Designing a minibinder against a DUF924 domain-containing protein from Rhodobacterales

Target sequence: MGFLPTDVLDFWFPDTGHQNAPETYAAFWSGHMQGGMDDAIISGFADLTHAAATGLLVHWADTARGRLALIVALDQFSRSLWRNTPAAYAQDIKAARLALEGMANGHFGCLQPWEIMFFYIAIAHCEGPDHLARMHKLDDAVELVI

Starting binder sequence: MTEEDKKYLEEDKKELEKVVDKILDRILSDYTGKKPENFSEFEKAMKKAMKKIMVMAIMEKREYVYLKQRERERERQ

Predicted structure:
Amino acid sequence: MGFLPTDVLDFWFPDTGHQNAPETYAAFWSGHMQGGMDDAIISGFADLTHAAATGLLVHWADTARGRLALIVALDQFSRSLWRNTPAAYAQDIKAARLALEGMANGHFGCLQPWEIMFFYIAIAHCEGPDHLARMHKLDDAVELVI
Amino acid sequence: MTEEDKKYLEEDKKELEKVVDKILDRILSDYTGKKPENFSEFEKAMKKAMKKIMVMAIMEKREYVYLKQRERERERQ
């Protein structure tokens, strides 16, 4: 299967300008994350998501945009594919590690704010019982990278 | 979901919102893209939109995990 990072990115970050219409993007992602695009992800991205989950797409992380695409597939597409089951969350650690690596290696600085928030979302999904303290530590770490 | 569950999750969400506000202020303060003439209004609208998305996304897993643990506790009794 010839999956490309742009397959994910064109779907998740459509060519509507956040700079001109932030509310449009908020409505778009609210719909996705509440299951509104689950059918589209199941029908169009199931094979890609399985490839990401099994480690076949790790080379995407060699670029900032490829890393972002892989994080979205592992963190967000998994949730749509396996909604309401533990499998929806099975890739969270992998996605969070990709996000932390991208913060440390400079990929974070190559991306837009609305793209960067999906790095933070992925990291926050790996919080444990002391999640407020971990979010605070993440906030401090971002100051060192940005 | 019990009243105690609702109270716990609402308090957790309120604390999360405070952390997300700080993160977003930093992210948006470093924004170097094309800025409209009325950047303050743009920044406020972008922050509001991103905050809604981040809080919703993070709370989705927190609620799932919390309620599953509560269900397991009831079944063990």
């Amino acid at each position: 299967m010839g999956f490309l990072p742009t397959d994910v990115l064109d779907f998740w970050f459509p060519d509507t300008g956040h700079q001109n219409a932030p509310e449009t993007y908020a409505a778009f992602w609210s719909g996705h994350m509440q299951g509104g695009m689950d059918d589209a992800i199941i029908s169009g991205f199931a094979d890609l998501t399985h490839a990401a989950a099994t480690g076949l797409l790790v080379h995407w992380a060699d670029t900032a945009r490829g890393r972002l695409a892989l994080i979205v597939a592992l963190d967000q597409f998994s949730r749509s594919l396996w909604r309401n089951t533990p499998a929806a969350y099975a890739q969270d650690i992998k996605a969070a590690r990709l996000a932390l690596e991208g913060m440390a290696n400079g990929h974070f600085g190559c991306l837009q704010p609305w793209e960067i928030m999906f790095f933070y979302i992925a990291i926050a999904h790996c919080e444990g019982p002391d999640h407020l303290a971990r979010m605070h530590k993440l906030d401090d770490a971002v100051e060192l990278v940005i | 979901m019990t009243e105690e569950d609702k109270k716990y999750l609402e308090e957790d969400k309120k604390e999360l919102e405070k952390v997300v506000d700080k993160i977003l202020d930093r992210i948006l303060s470093d924004y170097t893209g094309k800025k409209p003439e009325n950047f303050s209004e743009f920044e406020k609208a972008m922050k509001k939109a991103m905050k809604k998305i981040m809080v919703m996304a993070i709370m989705e897993k927190r609620e799932y995990v919390y309620l599953k643990q509560r269900e397991r506790e009831r079944e063990r009794q």

All structures and binding changes described here are computed predictions that no measurement has confirmed.

Trial 1. Problem: Y31, on the binder's first helix, packs against target P113 and W114, while I53, on its second, contacts target A26, W29, S30, M33 and M117. What does Y31I/I53N do? Solution: Predicted binding is far weaker, and no reliable bound structure emerges. A polar amide probably suits the largely hydrophobic surroundings of I53 poorly, though losing the tyrosine may also matter.

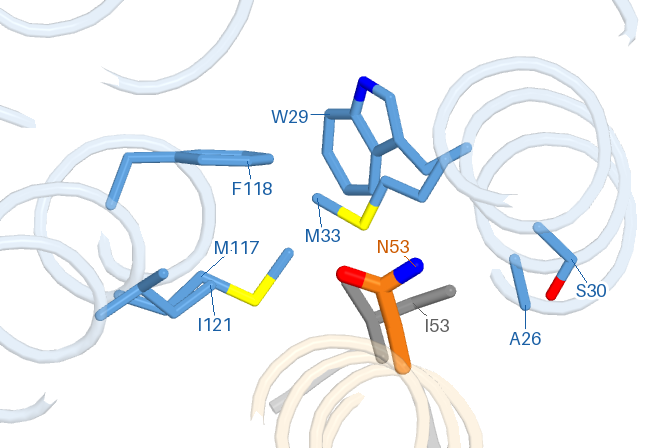
I53N, overlaid on the parent's pose near target W29, M33 and M117, with the old side chain gray, the new one orange and target residues blue. In every panel, a dashed line is a polar contact in that particular model; some don't hold up in repeat predictions, and the text doesn't count them.

Trial 2. Problem: Binder M50 lies against target P113 and M117. Binder A57 touches target M33 and I121, and its backbone hydrogen-bonds to H125. How does M50I/A57V fare? Solution: It ranks much lower than the parent, the best design so far. V57 keeps alanine's contacts, but I50 trades target P113 for Y25, and binder E60 loses its salt bridge to target R79. The branched side chains may disturb how the helix sits.

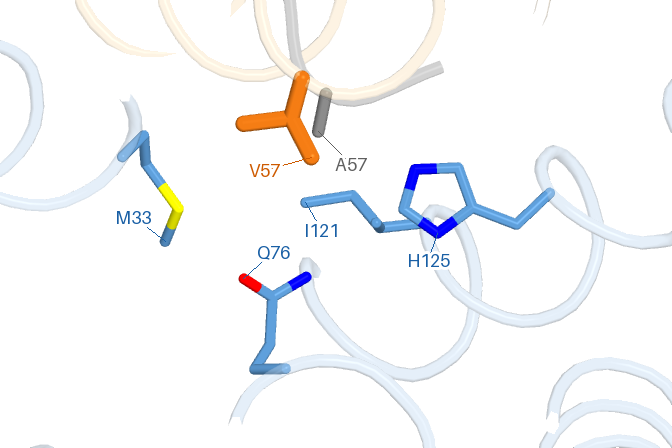
A57V beside target M33, I121 and H125.

Trial 3. Problem: Binder E60 forms a salt bridge with target R79 and both hydrogen-bonds to and packs on Y89. What follows from E60Y? Solution: The mutation is predicted to diminish binding. Tyrosine only grazes target R83 and Y89, and binder K61 now lies near the like-charged R79. An acid between these positive groups probably serves better than a neutral ring.

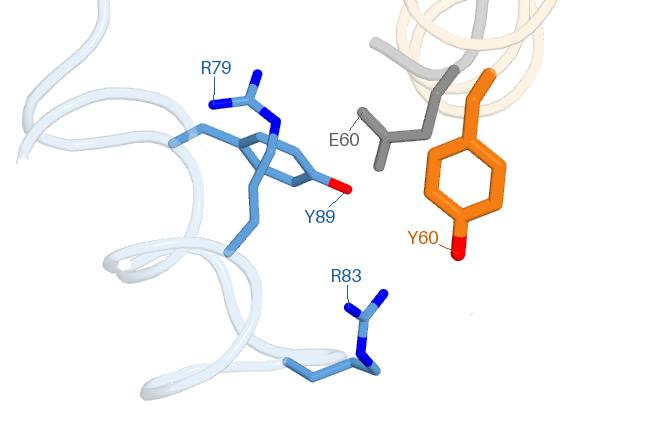
E60Y with target R79, R83 and Y89.

Trial 4. Problem: Binder L16 brushes target M135, while binder M54 rests on target M117, Y120 and I121. What is the effect of L16D/M54A? Solution: Affinity is expected to fall sharply, and the complex cannot be modelled with confidence. Alanine likely leaves a gap over the hydrophobic patch, though the new charge at position 16 could share the blame.

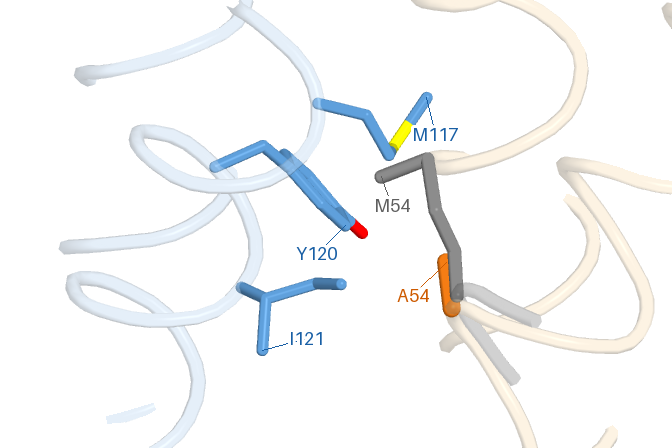
M54A with target M117, Y120 and I121.

Trial 5. Problem: Binder I58 packs against target A124. How does the similarly sized but polar replacement I58N compare? Solution: It is predicted to be very harmful, leaving the binder without a dependable placement. Alanine's methyl group offers an amide no hydrogen bond, so this contact appears to need a nonpolar partner.

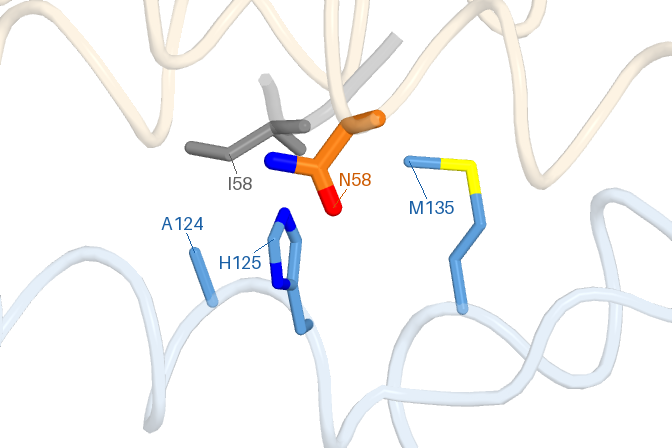
I58N near target A124, H125 and M135.

Trial 6. Problem: Binder F42 touches target Q19. Binder K61 packs on target Y89 and H125, forms a salt bridge with D92 and hydrogen-bonds to the H125 backbone. What happens with F42I/K61G? Solution: The variant ranks far lower. I42 only skims target P22, and G61 just reaches R79. Losing the lysine's network is a likely cause, although the mutations are not separated here.

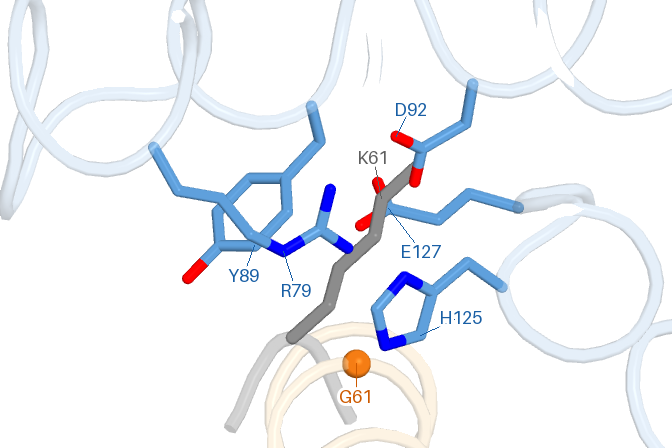
K61G among target R79, Y89, D92 and H125.

Trial 7. Problem: On the first helix, V19 contacts target M135, and R26 forms salt bridges with target D139 and E143. Where does V19R/R26N leave the design? Solution: Predicted binding is about the same, and the parent stays. N26 makes no lasting contact, while R19 pairs with target E127. The new salt bridge may offset the old ones, or those may contribute little.

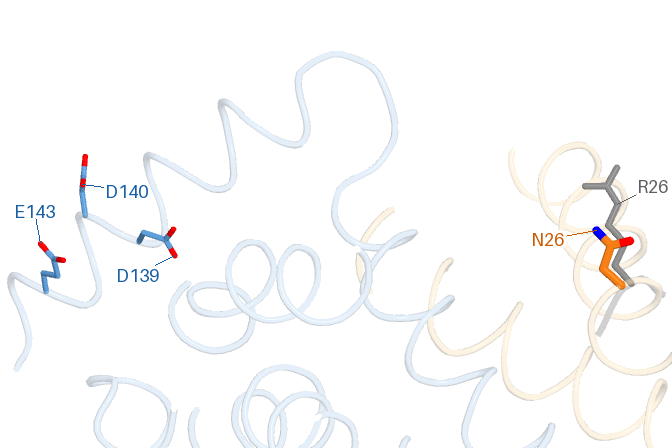
R26N near target D139, D140 and E143.

Trial 8. Problem: Binder K52 lightly touches target S30, and binder R62 pairs with target E127 and packs on H131. What does K52E/R62P bring? Solution: It is expected to reduce affinity greatly, and no convincing complex forms. Proline removes the positive charge and probably distorts the second helix, but the charge reversal at 52 may contribute too.

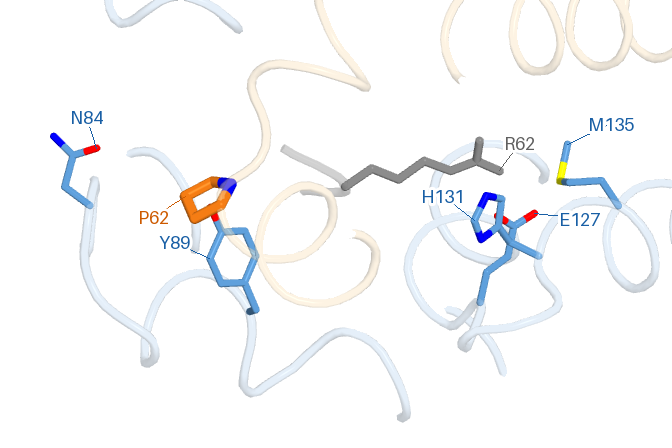
R62P, overlaid on the parent's pose, near target E127 and H131.

Trial 9. Problem: Binder A49 sits against target P22, and binder A57 against target M33 and I121. How does the target respond to A49L/A57T? Solution: Predicted binding is weaker. L49 reaches target Y25, A26 and W29, and T57 hydrogen-bonds to H125, but the binder shifts and position 57 leaves M33 and I121. The new contacts seem to come at the expense of the original fit.

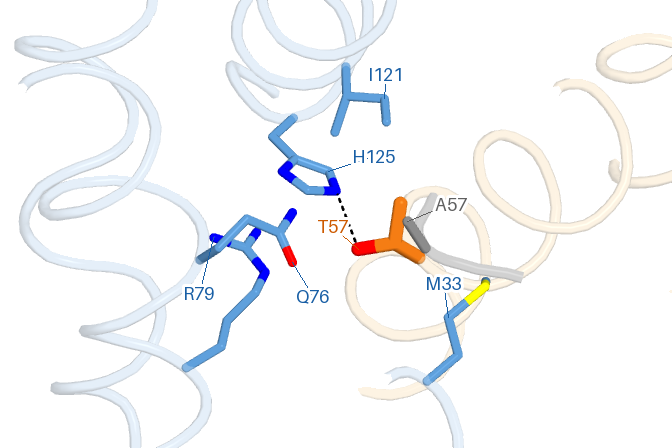
A57T with target M33, I121 and H125.

Trial 10. Problem: Binder K61 engages target Y89, D92 and H125. What does K61V do on its own? Solution: It is predicted to diminish binding severely, with no trustworthy bound arrangement. This isolates the importance of position 61. Lysine's long chain can lie along the rings while its charged tip meets D92, a combination valine cannot supply.

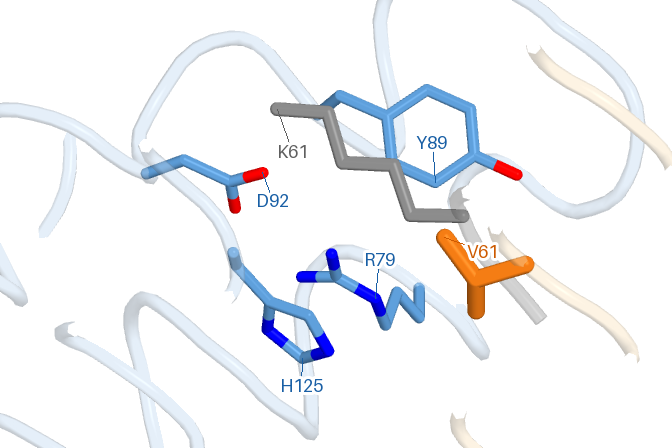
K61V, overlaid on the parent's pose, with target Y89, D92 and H125.

Trial 11. Problem: Binder I23 packs on target Y120 and D139. What comes of I23H? Solution: The mutation is predicted to be harmless but brings no gain, so it is not kept. Histidine still rests on Y120, while binder R26 loses some contact with target D139 and E143. Covering the tyrosine may be all that position 23 needs to do.

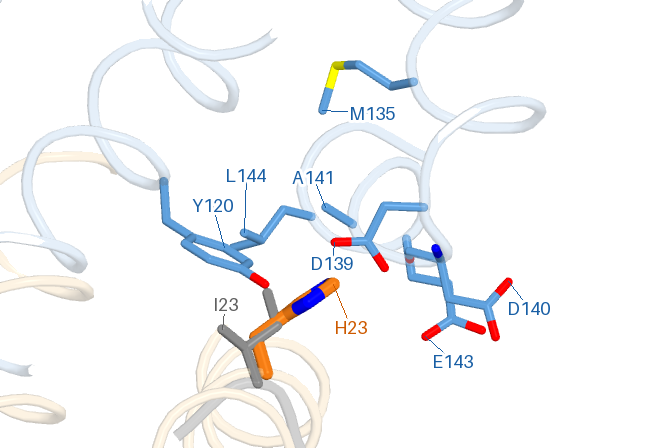
I23H near target Y120, M135 and D139.

Trial 12. Problem: Binder V19 packs on target M135, and binder A45 grazes target P22 and E23. How does V19T/A45G compare with the parent? Solution: It is predicted to boost binding and becomes the new parent. T19 has no persistent target contact, G45 still just touches P22, and binder I23 and R26 lose contacts with target D139. These changes do not explain the gain, and neither mutation can be credited alone.

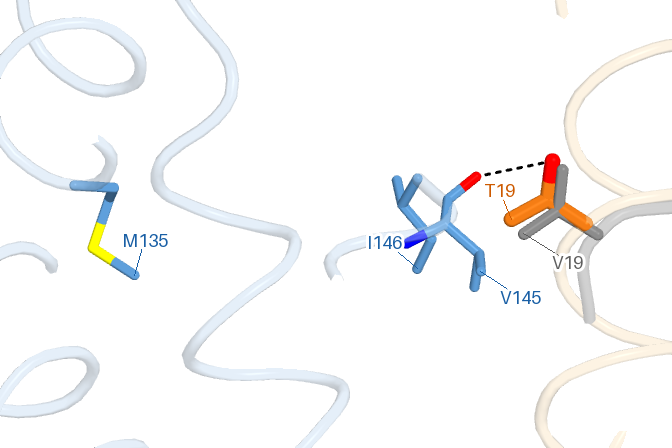
V19T with target M135, V145 and I146.

Trial 13. Problem: In the new parent, binder Y31 hydrogen-bonds to target Q112 and packs on P113. What is the result of Y31H? Solution: Predicted binding is stronger, and H31 is carried forward alongside T19 and G45. Histidine keeps the P113 contact without the hydrogen bond, and binder F42 gains contact with target N20. A smaller ring may let the binder settle better, though the contacts give no firm reason.

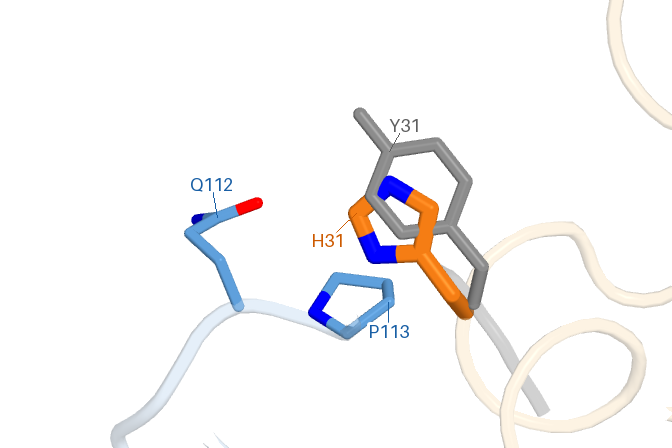
Y31H beside target Q112 and P113.

Trial 14. Problem: Binder R26 now lies on target V145 and I146, while binder E60 still engages target R79 and Y89. What does R26M/E60D change? Solution: The ranking hardly moves, and the parent is retained. M26 packs on target Y120, V142 and I146, while the shorter D60 loses the salt bridge and only brushes Y89. Added hydrophobic packing may balance that loss, or a negative charge at 60 may suffice without direct pairing.

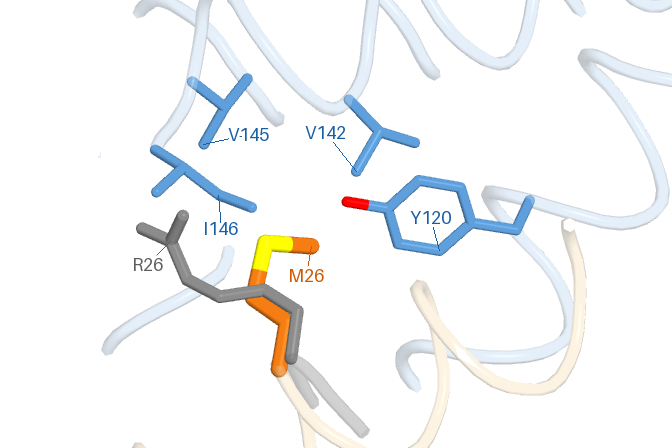
R26M with target Y120, V142, V145 and I146.

Trial 15. Problem: Binder M56 spreads over target S30, M33 and Q34. How does M56N fare? Solution: It is expected to leave affinity roughly unchanged and is not adopted. Asparagine makes only slight contact with Q34, while binder D12 and E15 pick up target H131 and L132. The methionine's partly polar site appears to contribute little, unless these distant contacts compensate.

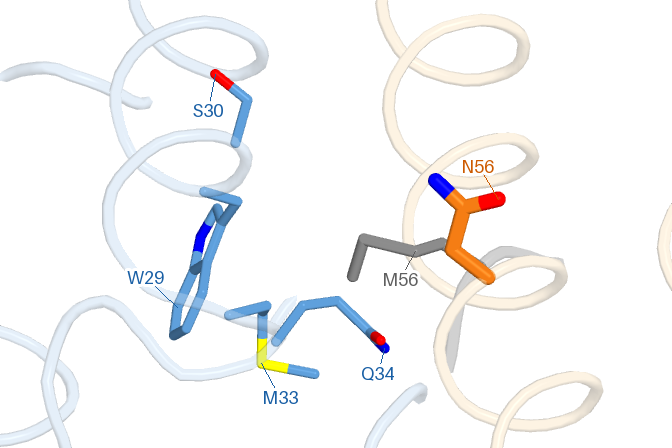
M56N near target S30, M33 and Q34.

Trial 16. Problem: Binder I23 contacts target Y120 and L138, and binder I58 contacts target A124. What follows from I23V/I58T? Solution: The pair is predicted to be harmful. V23 keeps Y120 but loses L138, T58 stays on A124, and binder K61 no longer packs on target H125. Since position 23 tolerates histidine and 58 suffers with asparagine, polarity at 58 is the likelier cause.

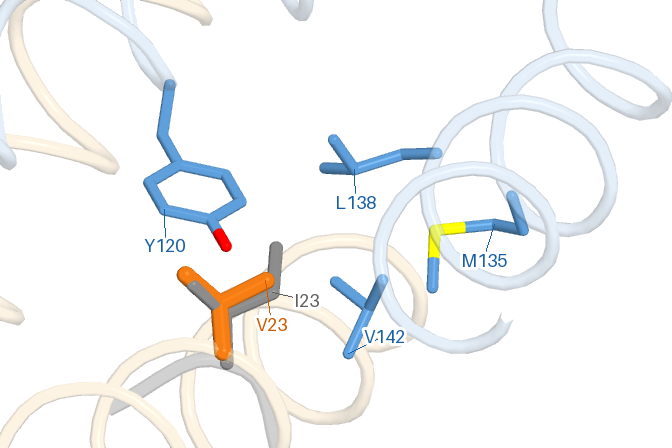
I23V with target Y120 and L138.

Trial 17. Problem: Binder M50 packs on target P113 and M117, while binder A57 touches target I121 and bonds to H125 through its backbone. What is the effect of M50Y/A57S? Solution: Predicted binding is much weaker. Y50 exchanges P113 for target W114, and S57 adds a hydrogen bond to H125 but leaves I121. As in trial 2, position 50 loses P113 and binder E60 loses target R79, suggesting a similar disturbance of the helix.

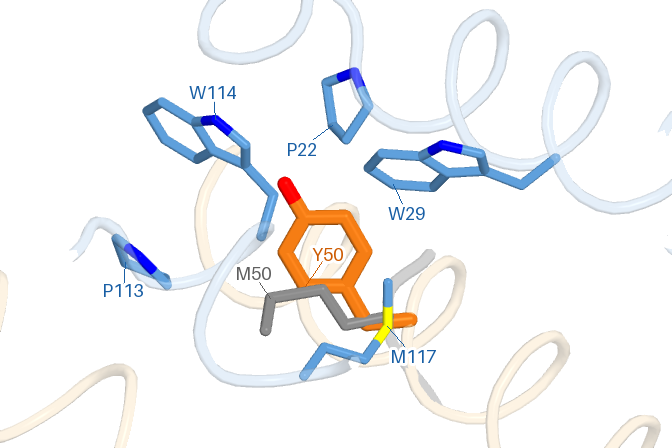
M50Y near target P113, W114 and M117.

Trial 18. Problem: Binder H31 rests on target P113, and binder K61 ties together target Y89, D92 and H125. How does H31M/K61N rank? Solution: It ranks far lower. M31 keeps P113, and N61 keeps Y89 and H125 while hydrogen-bonding to target R79. However, the D92 salt bridge disappears, as do binder E60's bonds to R79 and Y89. A neutral amide probably cannot stand in for the charge, though M31 may also play a part.

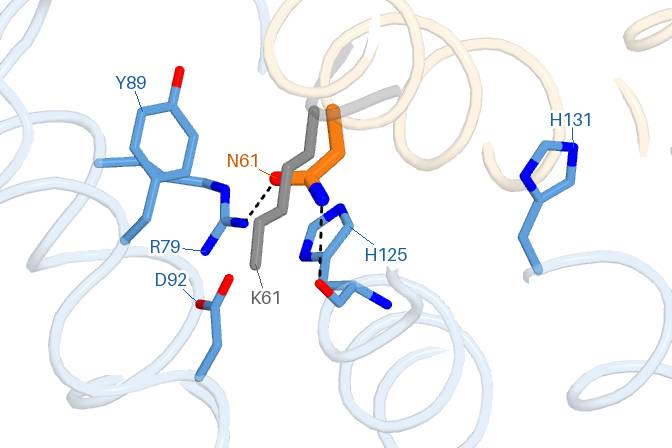
K61N among target R79, Y89, D92 and H125.

Trial 19. Problem: Binder A57 lies against target I121, one helical turn from K61 and its salt bridge to target D92. What does A57Y/K61T do? Solution: It is expected to reduce affinity. Y57 packs on target M33, Q76, F118 and I121, and T61 hydrogen-bonds to R79 and H125 but misses D92. The drop is milder than with the other K61 replacements, so the tyrosine's packing or the threonine's bonds may recover part of the loss.

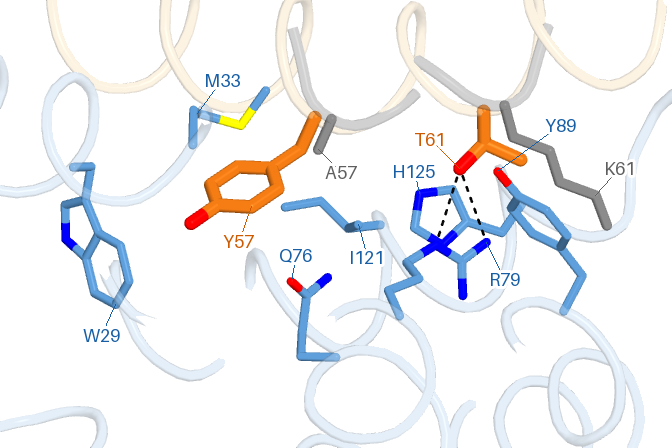
A57Y/K61T with target M33, Q76, R79, Y89, I121 and H125.

The best design is the one from trial 13, which carries V19T/Y31H/A45G, ranks higher than the start and has a confidently predicted interface.

Final binder sequence: MTEEDKKYLEEDKKELEKTVDKILDRILSDHTGKKPENFSEFEKGMKKAMKKIMVMAIMEKREYVYLKQRERERERQ

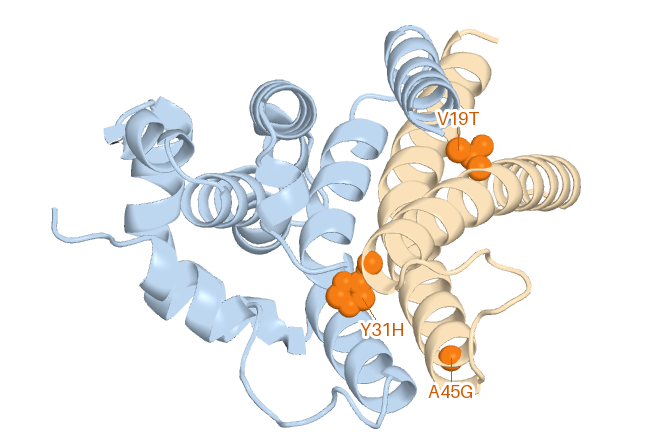
The whole final complex, with the target pale blue, the binder pale orange and the side chains that differ from the start as orange spheres.

The predictions favor a binder whose second helix lays nonpolar side chains along the target: M50 on P113 and M117, I53 on W29 and M33, M54 on M117 and I121, and I58 on A124. Of these, only position 58 is tested alone. Beside this strip they favor a lysine at 61 reaching target D92, Y89 and H125, an acid at 60 near target R79 and, less certainly, an arginine at 62 facing target E127.

On the first helix, histidine is preferred to tyrosine at 31, against target P113, and T19 is favored together with G45 on the second. Binder positions 23, 26 and 56 appear more forgiving. Alanine remains the choice at 57, although it is only ever replaced alongside another mutation. The predictions argue against polar or truncated side chains in the hydrophobic strip, proline in the second helix and, most consistently, giving up the lysine at 61.